Side-chain replacements in a minibinder against a Paracidobacterium acidisoli nucleotide-binding protein

The target was a nucleotide-binding protein from Paracidobacterium acidisoli.

Target sequence: MSTETEKGLVIDANILIRAVFGRRVRRILETSDKAVFCCPEFCIEEARKRIPVIAERQSRDRHLSLLALDKVSLLITPVQEDFYQSLYADANARIASRDPDDWPIVATALFLNLAIWTEDLDFFGCGLPTWTTDRVEIYLRD

Starting binder sequence: QREVLERIIRRAKAFVDRLGERSGASDEEVREVRRLFRRFEDRYREIMERSGGENVSPKVWRMLRMRLRQLLLFLLFIIGDDKEARRLLRELSR

Predicted complex (target, then binder):
Amino acid sequence: MSTETEKGLVIDANILIRAVFGRRVRRILETSDKAVFCCPEFCIEEARKRIPVIAERQSRDRHLSLLALDKVSLLITPVQEDFYQSLYADANARIASRDPDDWPIVATALFLNLAIWTEDLDFFGCGLPTWTTDRVEIYLRD
Amino acid sequence: QREVLERIIRRAKAFVDRLGERSGASDEEVREVRRLFRRFEDRYREIMERSGGENVSPKVWRMLRMRLRQLLLFLLFIIGDDKEARRLLRELSR
């Protein structure tokens, strides 16, 4: 039994984007003092590509939105592909029938032995604990 | 926290420096692991210098521990099971 094991969650690019444009996800990331948040490194670049388009569509300043991503990213510990790429076969077997592009999230979670935080229902049933934003505070609670 | 983490970093670095010929990893994998640990050490030193060592927030300590955990897990992956690497991971989790 571990009383000092830190909690952790692997997030996807959509959670990063929600943290930029919404308050609930950002607040959870900012105030969860006893948890670590990780993602595949490419998810930050994916969010960086998508945010200007979303900001313009929502009549928001694209530069301020990208600055917000920079601040959110300081709360995230990225995981480089070299660390999880060897888990491709296992991760792909778990998720490919639903969305083959999601294997890096699954592989990262396998590599770190962490649960996944996502709004994408495709991850439910992949064999790893998975939390939506509505429920993630239950996991993060002491 | 600082003393424990620095002890783990020193032991991990010494272990990584001795990898070479007795690991099952390729020369390229060993060089990459050594490069990654050097980069981590450089980043760690930079953070400690900026903060003066005493003002590092709990969030930064958790993120540093997670980065080191990632490196040790990767090390275990490329060399296979190893008693010292597992011991370092256990100590990091305390």
């Amino acid at each position: 039994m571990s009383t000092e094991t830190e909690k952790g969650l692997v997030i996807d690019a959509n959670i990063l984007i929600r943290a930029v444009f919404g308050r609930r996800v950002r607040r959870i990331l900012e105030t969860s003092d006893k948890a670590v948040f990780c993602c595949p490194e490419f998810c930050i670049e994916e969010a960086r590509k998508r945010i200007p388009v979303i900001a313009e569509r929502q009549s928001r300043d694209r530069h301020l939105s990208l600055l917000a991503l920079d601040k959110v990213s300081l709360l995230i510990t990225p995981v480089q592909e070299d660390f999880y790429q060897s888990l491709y076969a296992d991760a792909n077997a778990r998720i490919a029938s639903r969305d083959p592009d999601d294997w890096p999230i699954v592989a990262t979670a396998l590599f770190l032995n962490l649960a996944i935080w996502t709004e994408d229902l495709d991850f439910f049933g992949c064999g790893l604990p998975t939390w939506t934003t509505d429920r993630v505070e239950i996991y993060l609670r002491d | 926290q600082r003393e424990v983490l620095e002890r783990i970093i020193r032991r991990a670095k010494a272990f990584v420096d001795r990898l070479g010929e007795r690991s099952g990893a390729s020369d390229e994998e060993v060089r990459e692991v050594r490069r990654l640990f050097r980069r981590f050490e450089d980043r760690y030193r930079e953070i400690m210098e900026r903060s003066g060592g005493e003002n590092v927030s709990p969030k930064v300590w958790r993120m540093l521990r997670m980065r080191l955990r990632q490196l040790l897990l990767f090390l275990l992956f490329i060399i296979g099971d190893d008693k010292e690497a597992r011991r370092l991971l256990r100590e990091l989790s305390r």

All structures and binding outcomes described here were predicted, and none rests on an experimental measurement.

Design 1 made the replacements R62->Y + Q70->N + L71->N in helix 3 of the starting binder, the first parent. R62 had touched target E6 and K34 and hydrogen-bonded to the D33 backbone, Q70 had lain against target V79, F83 and F111, and L71 against F83. Predicted affinity decreased sharply. No reliable bound arrangement emerged, and the loss could not be assigned to any single replacement.

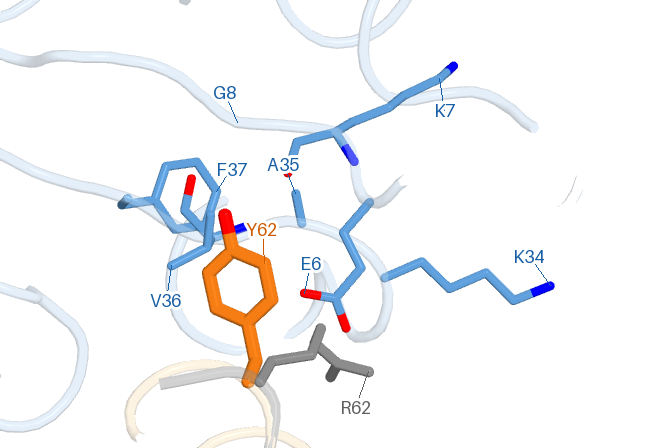
R62->Y overlaid on the parent's pose near target E6, K34 and V36, with the old side chain gray, the new one orange and target residues blue. Here and below, any dashes link polar atoms that lie close in one sampled model; only those that persist from model to model count as bonds in the text.

Design 2 introduced K59->R + M63->Q, also in helix 3. K59 had formed a salt bridge with target D33, hydrogen-bonded to the E30 and S32 backbone and touched L75; M63 had rested on target L74, L75 and I76. Computed binding went up, and this design became the parent. R59 bonded to the target backbone at L29 and E30 while touching D33 and L75, and Q63 bonded to it at L74. Either side chain may have helped by better satisfying exposed backbone groups.

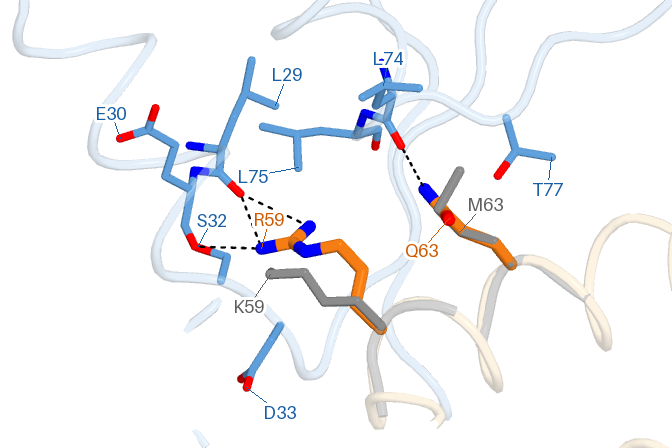
K59->R + M63->Q beside target L29, E30, D33, L74 and L75.

Design 3 carried Q70->F. In the parent, Q70 hydrogen-bonded to the backbone of target P78 and touched V79, F83 and F111. The replacement was predicted to destabilize the complex severely. No dependable pose was found; the rigid ring, unable to make that hydrogen bond, may have fitted poorly.

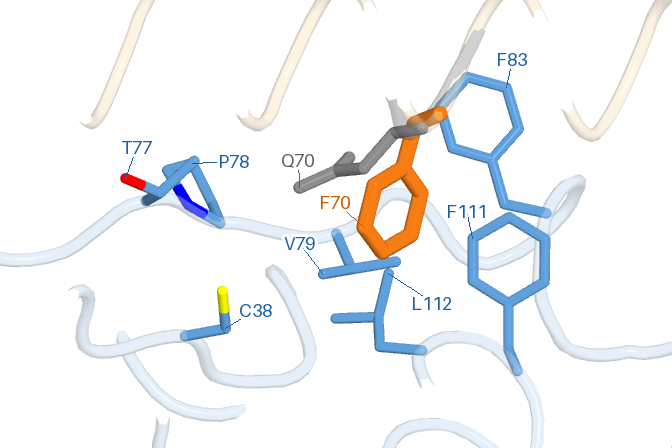
Q70->F overlaid on the parent's pose near target P78, V79, F83 and F111.

Design 4 combined R59->Y + F74->Y. R59 had bonded to the backbone of target L29 and E30, and F74, further along helix 3, had contacted target F83. Predicted binding was greatly reduced. The binder could not be placed with confidence, leaving it unclear which tyrosine was responsible.

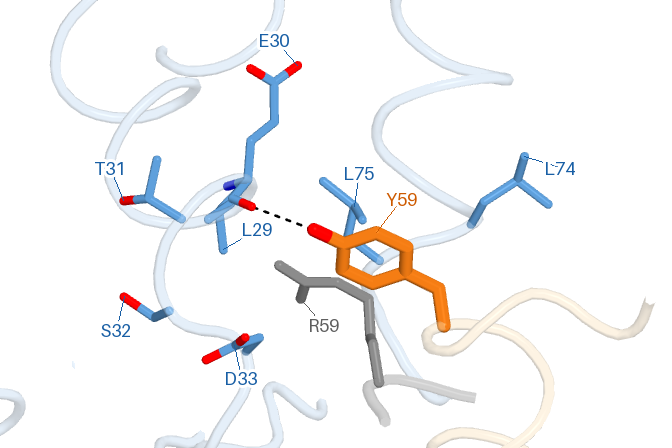
R59->Y beside target L29, E30, D33 and L75.

Design 5 introduced A12->Y + R43->D + F77->R in helices 1, 2 and 3, respectively. A12 and R43 had made no persistent target contact, and F77 had only grazed target S86. Predicted affinity increased, and all three replacements passed into the parent. R77 lay against target L87 and F111, while Y12 and D43 remained unengaged. Binder R35 and R39 gained salt bridges with target D82 and E41, respectively, although Q70 lost its backbone bond. R77 was a plausible contributor, but its effect was not isolated.

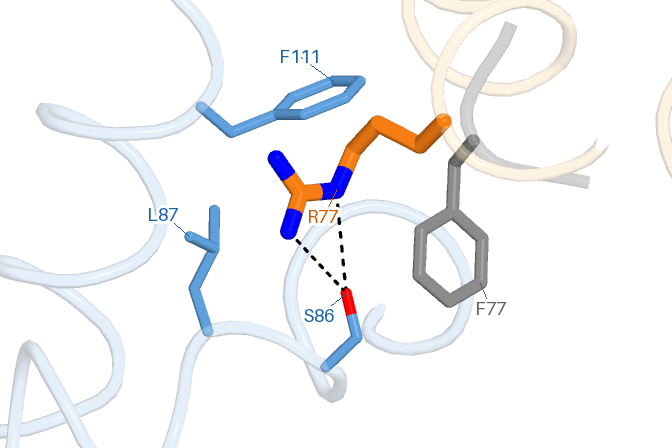
F77->R beside target S86, L87 and F111.

Design 6 carried L36->Y + R67->H + L71->A. L36 in helix 2 had touched target D82 and F83, while R67 and L71 in helix 3 had touched target T77 and F83, respectively. Computed binding went down. Y36 still met F83 and H67 still met T77, but A71 scarcely reached F83, and the salt bridges of binder R35 and R39 disappeared. These losses probably outweighed the restored backbone bond of Q70.

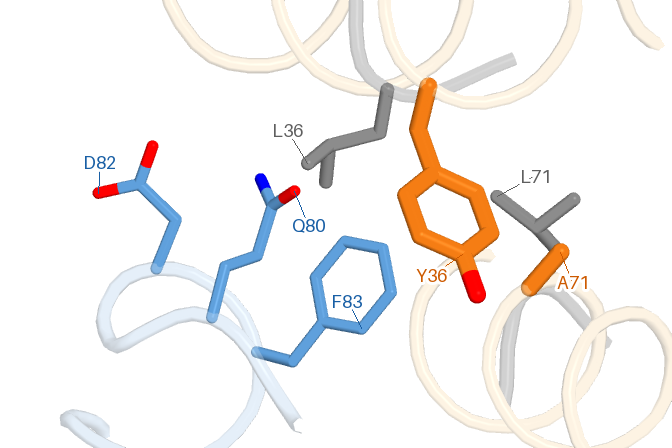
L36->Y + L71->A beside target Q80, D82 and F83.

Design 7 made L36->A + R67->H, again changing the leucine on target D82 and F83 and the arginine on target T77. Predicted binding was essentially unchanged, and the parent was retained. A36 kept contact with F83, whereas H67 only brushed T77. This tolerance suggested that Y36 or A71, rather than H67, lay behind the preceding decrease.

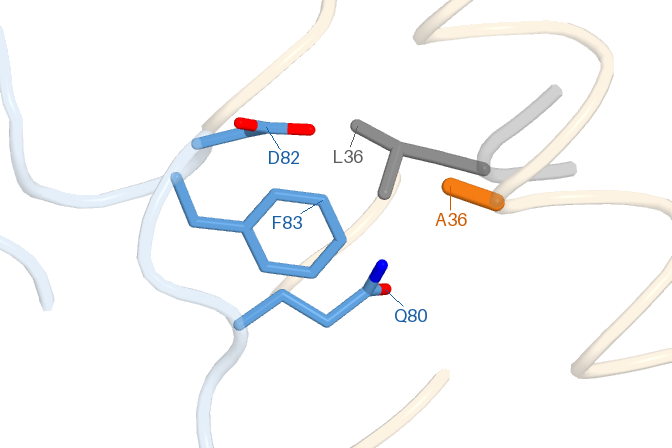
L36->A beside target Q80, D82 and F83.

Design 8 introduced E32->S in helix 2, where the glutamate had sat against target D82. The replacement was predicted to stabilize the complex and was carried forward. S32 hydrogen-bonded to D82, and binder L36 gained contact with target Q80. Exchanging repulsion between neighboring carboxylates for a hydrogen bond was the likely benefit.

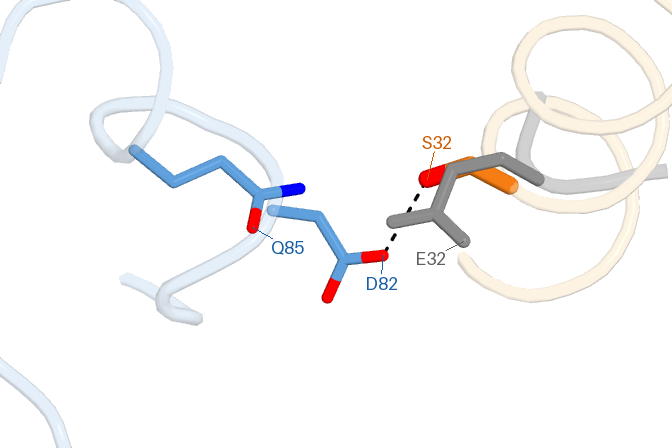
E32->S beside target D82 and Q85.

Design 9 applied Q70->F to this new parent, in which Q70 touched target V79, F83 and F111. Predicted affinity decreased. F70 contacted target C38, T77, V79, F83 and L112 but not F111, and binder M66 lost its contact with L112. The ring may have competed with the methionine for the same hydrophobic surface.

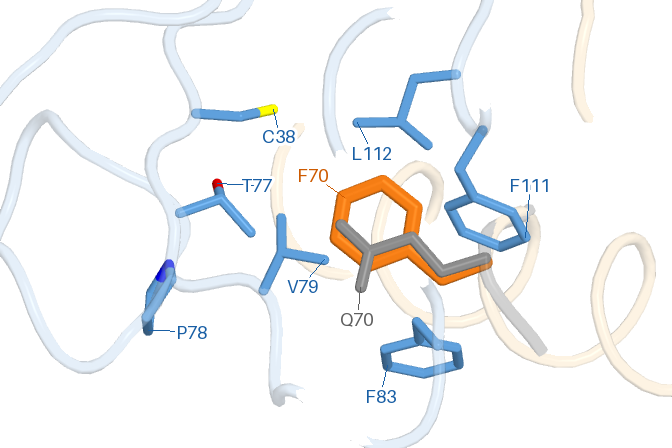
Q70->F among target C38, T77, V79, F83, F111 and L112.

Design 10 combined R39->H + Q63->M. R39 in helix 2 had paired with target E41 and touched Q80, and Q63 had bonded to the target L74 backbone. Computed binding stayed about level, and neither replacement was kept. H39 lost the salt bridge and hardly reached Q80, while M63 rested on target L75 and I76. The polar contacts were perhaps dispensable, or else offset by the new packing.

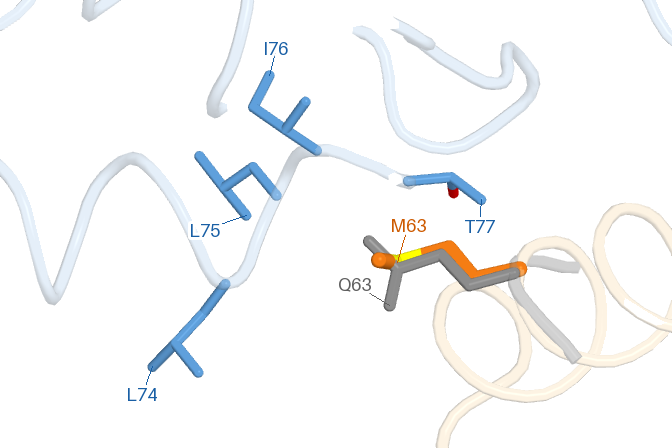
Q63->M beside target L74, L75 and I76.

Design 11 carried R38->A + Q70->F. R38 in helix 2 had no lasting target contact, whereas Q70 met target V79, F83 and F111. Predicted binding was reduced. A38 stayed unengaged, F70 made the same contacts as in design 9, and binder M66 again lost target L112, pointing to the phenylalanine as the cause.

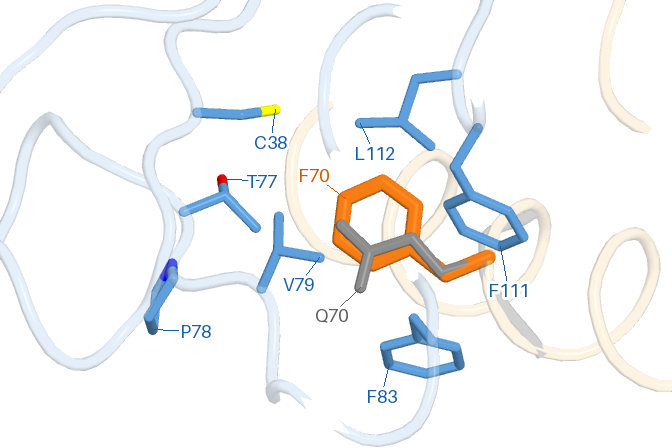
Q70->F near target C38, V79, F83 and L112.

Design 12 made M66->R in helix 3, where the methionine had nestled against target V36, C38 and L112. Computed binding went down steeply. No credible pose remained, probably because this nonpolar patch could not accommodate a charged side chain.

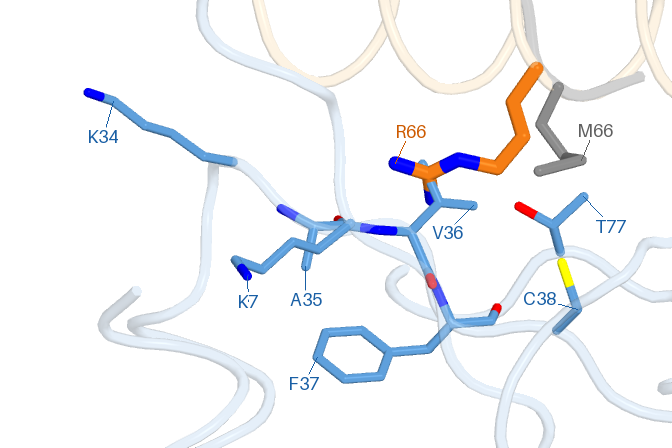
M66->R overlaid on the parent's pose near target V36, C38 and T77.

Design 13 introduced F37->T at a helix 2 position without sustained target contact. Predicted affinity was about the same, and the parent stood. T37 likewise did not engage the target, consistent with a position outside the interface.

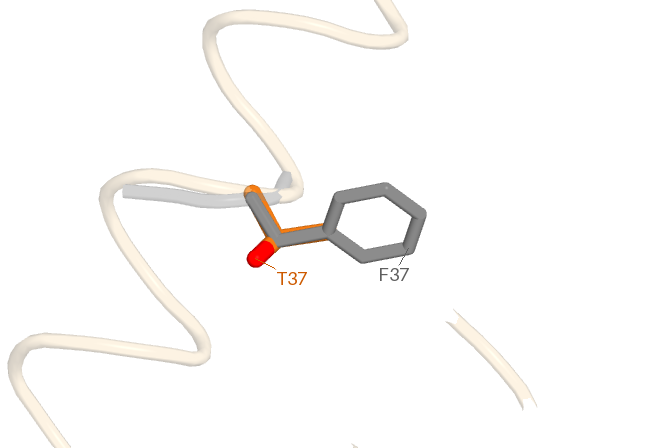
F37->T, with no target residue close enough to be drawn.

Design 14 combined Q70->F + L72->V + S93->E. Q70 had touched target V79, F83 and F111; L72 in helix 3 and S93 in helix 4 had no regular target partners. The set was predicted to destabilize the complex. F70 repeated its earlier contacts, V72 made none, and E93 grazed target E4. Binder M66 lost target C38 and L112, and binder F74 lost target F111, again suggesting crowding by F70, although the other replacements may have contributed.

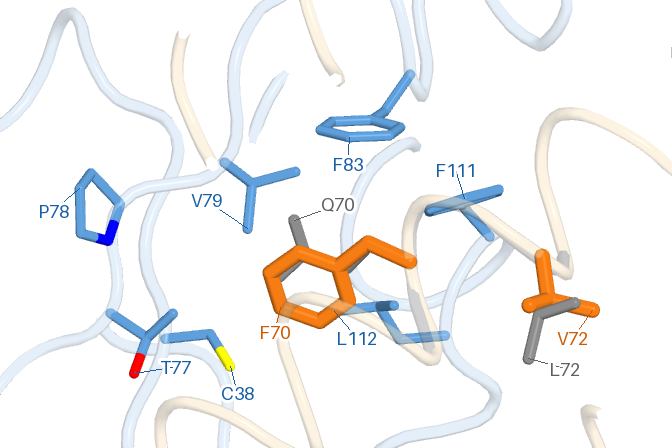
Q70->F + L72->V with target C38, F83, F111 and L112.

Design 15 made S32->T at the serine hydrogen-bonded to target D82. Predicted binding barely moved, and serine was retained. T32 touched D82 without that bond, while binder R39 gained a hydrogen bond to target Q80. Removing the negative charge at position 32 had therefore probably mattered more than the serine's bond.

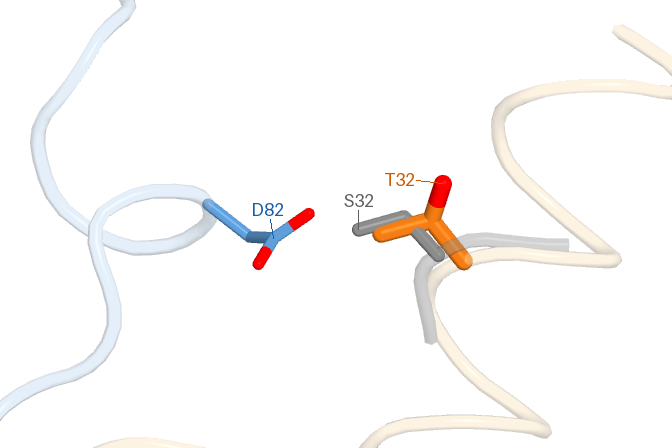
S32->T beside target D82.

Design 16 carried R62->E + L71->K + R77->Q. R62 had formed a salt bridge with target E6, bonded to the D33 backbone and touched K34; L71 had met target F83, and R77 target L87 and F111. Predicted affinity decreased greatly. E62 placed a negative charge near E6, K71 still lay on F83, Q77 kept only F111, and binder M66 lost target L112. Charge repulsion was a likely cause, though it could not be separated from the other changes.

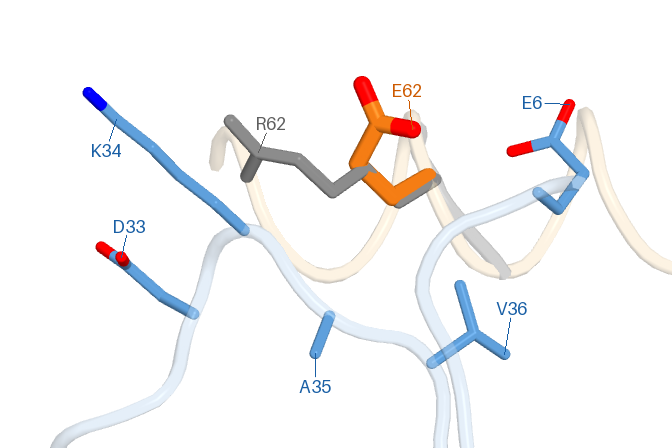
R62->E beside target E6, D33 and K34.

Design 8 was the best overall, with predicted binding greatly improved over the start. It carried A12->Y + E32->S + R43->D + K59->R + M63->Q + F77->R.

Final binder sequence: QREVLERIIRRYKAFVDRLGERSGASDEEVRSVRRLFRRFEDDYREIMERSGGENVSPRVWRQLRMRLRQLLLFLLRIIGDDKEARRLLRELSR

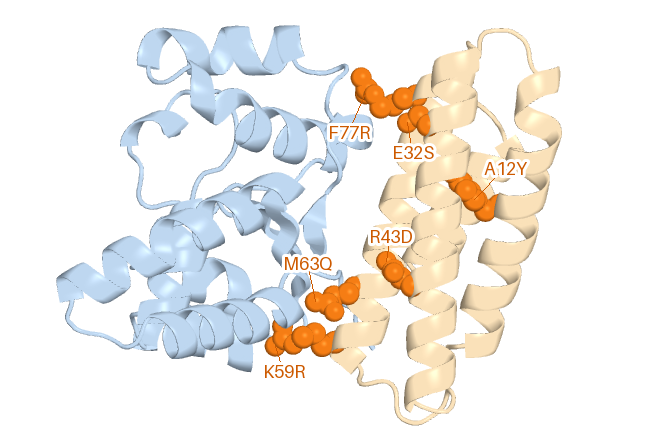
The final complex, with the target pale blue, the binder pale orange and side chains that differ from the start as orange spheres.

Overall, the predictions favored a binder whose helix 3 covered the target's nonpolar surface: methionine at 66 against target V36, C38 and L112, glutamine at 70 against V79, F83 and F111, and hydrophobic residues at 71, 73 and 74 around F83 and F111. Long polar side chains bordered this patch, with binder R59, R62 and Q63 bonding to target backbone, R62 and R65 pairing with target E6, and R77 lying on target L87 and F111. On helix 2, the predictions favored a small neutral residue at 32 near target D82. Binder R35 and R39 supplied salt bridges there, although R39 and L36 appeared replaceable. The predictions disfavored phenylalanine at 70, arginine at 66 and glutamate facing target D82. On the weaker evidence of combined replacements, they also argued against tyrosine at 59 or 62, glutamate facing target E6, and a small or polar residue at 71.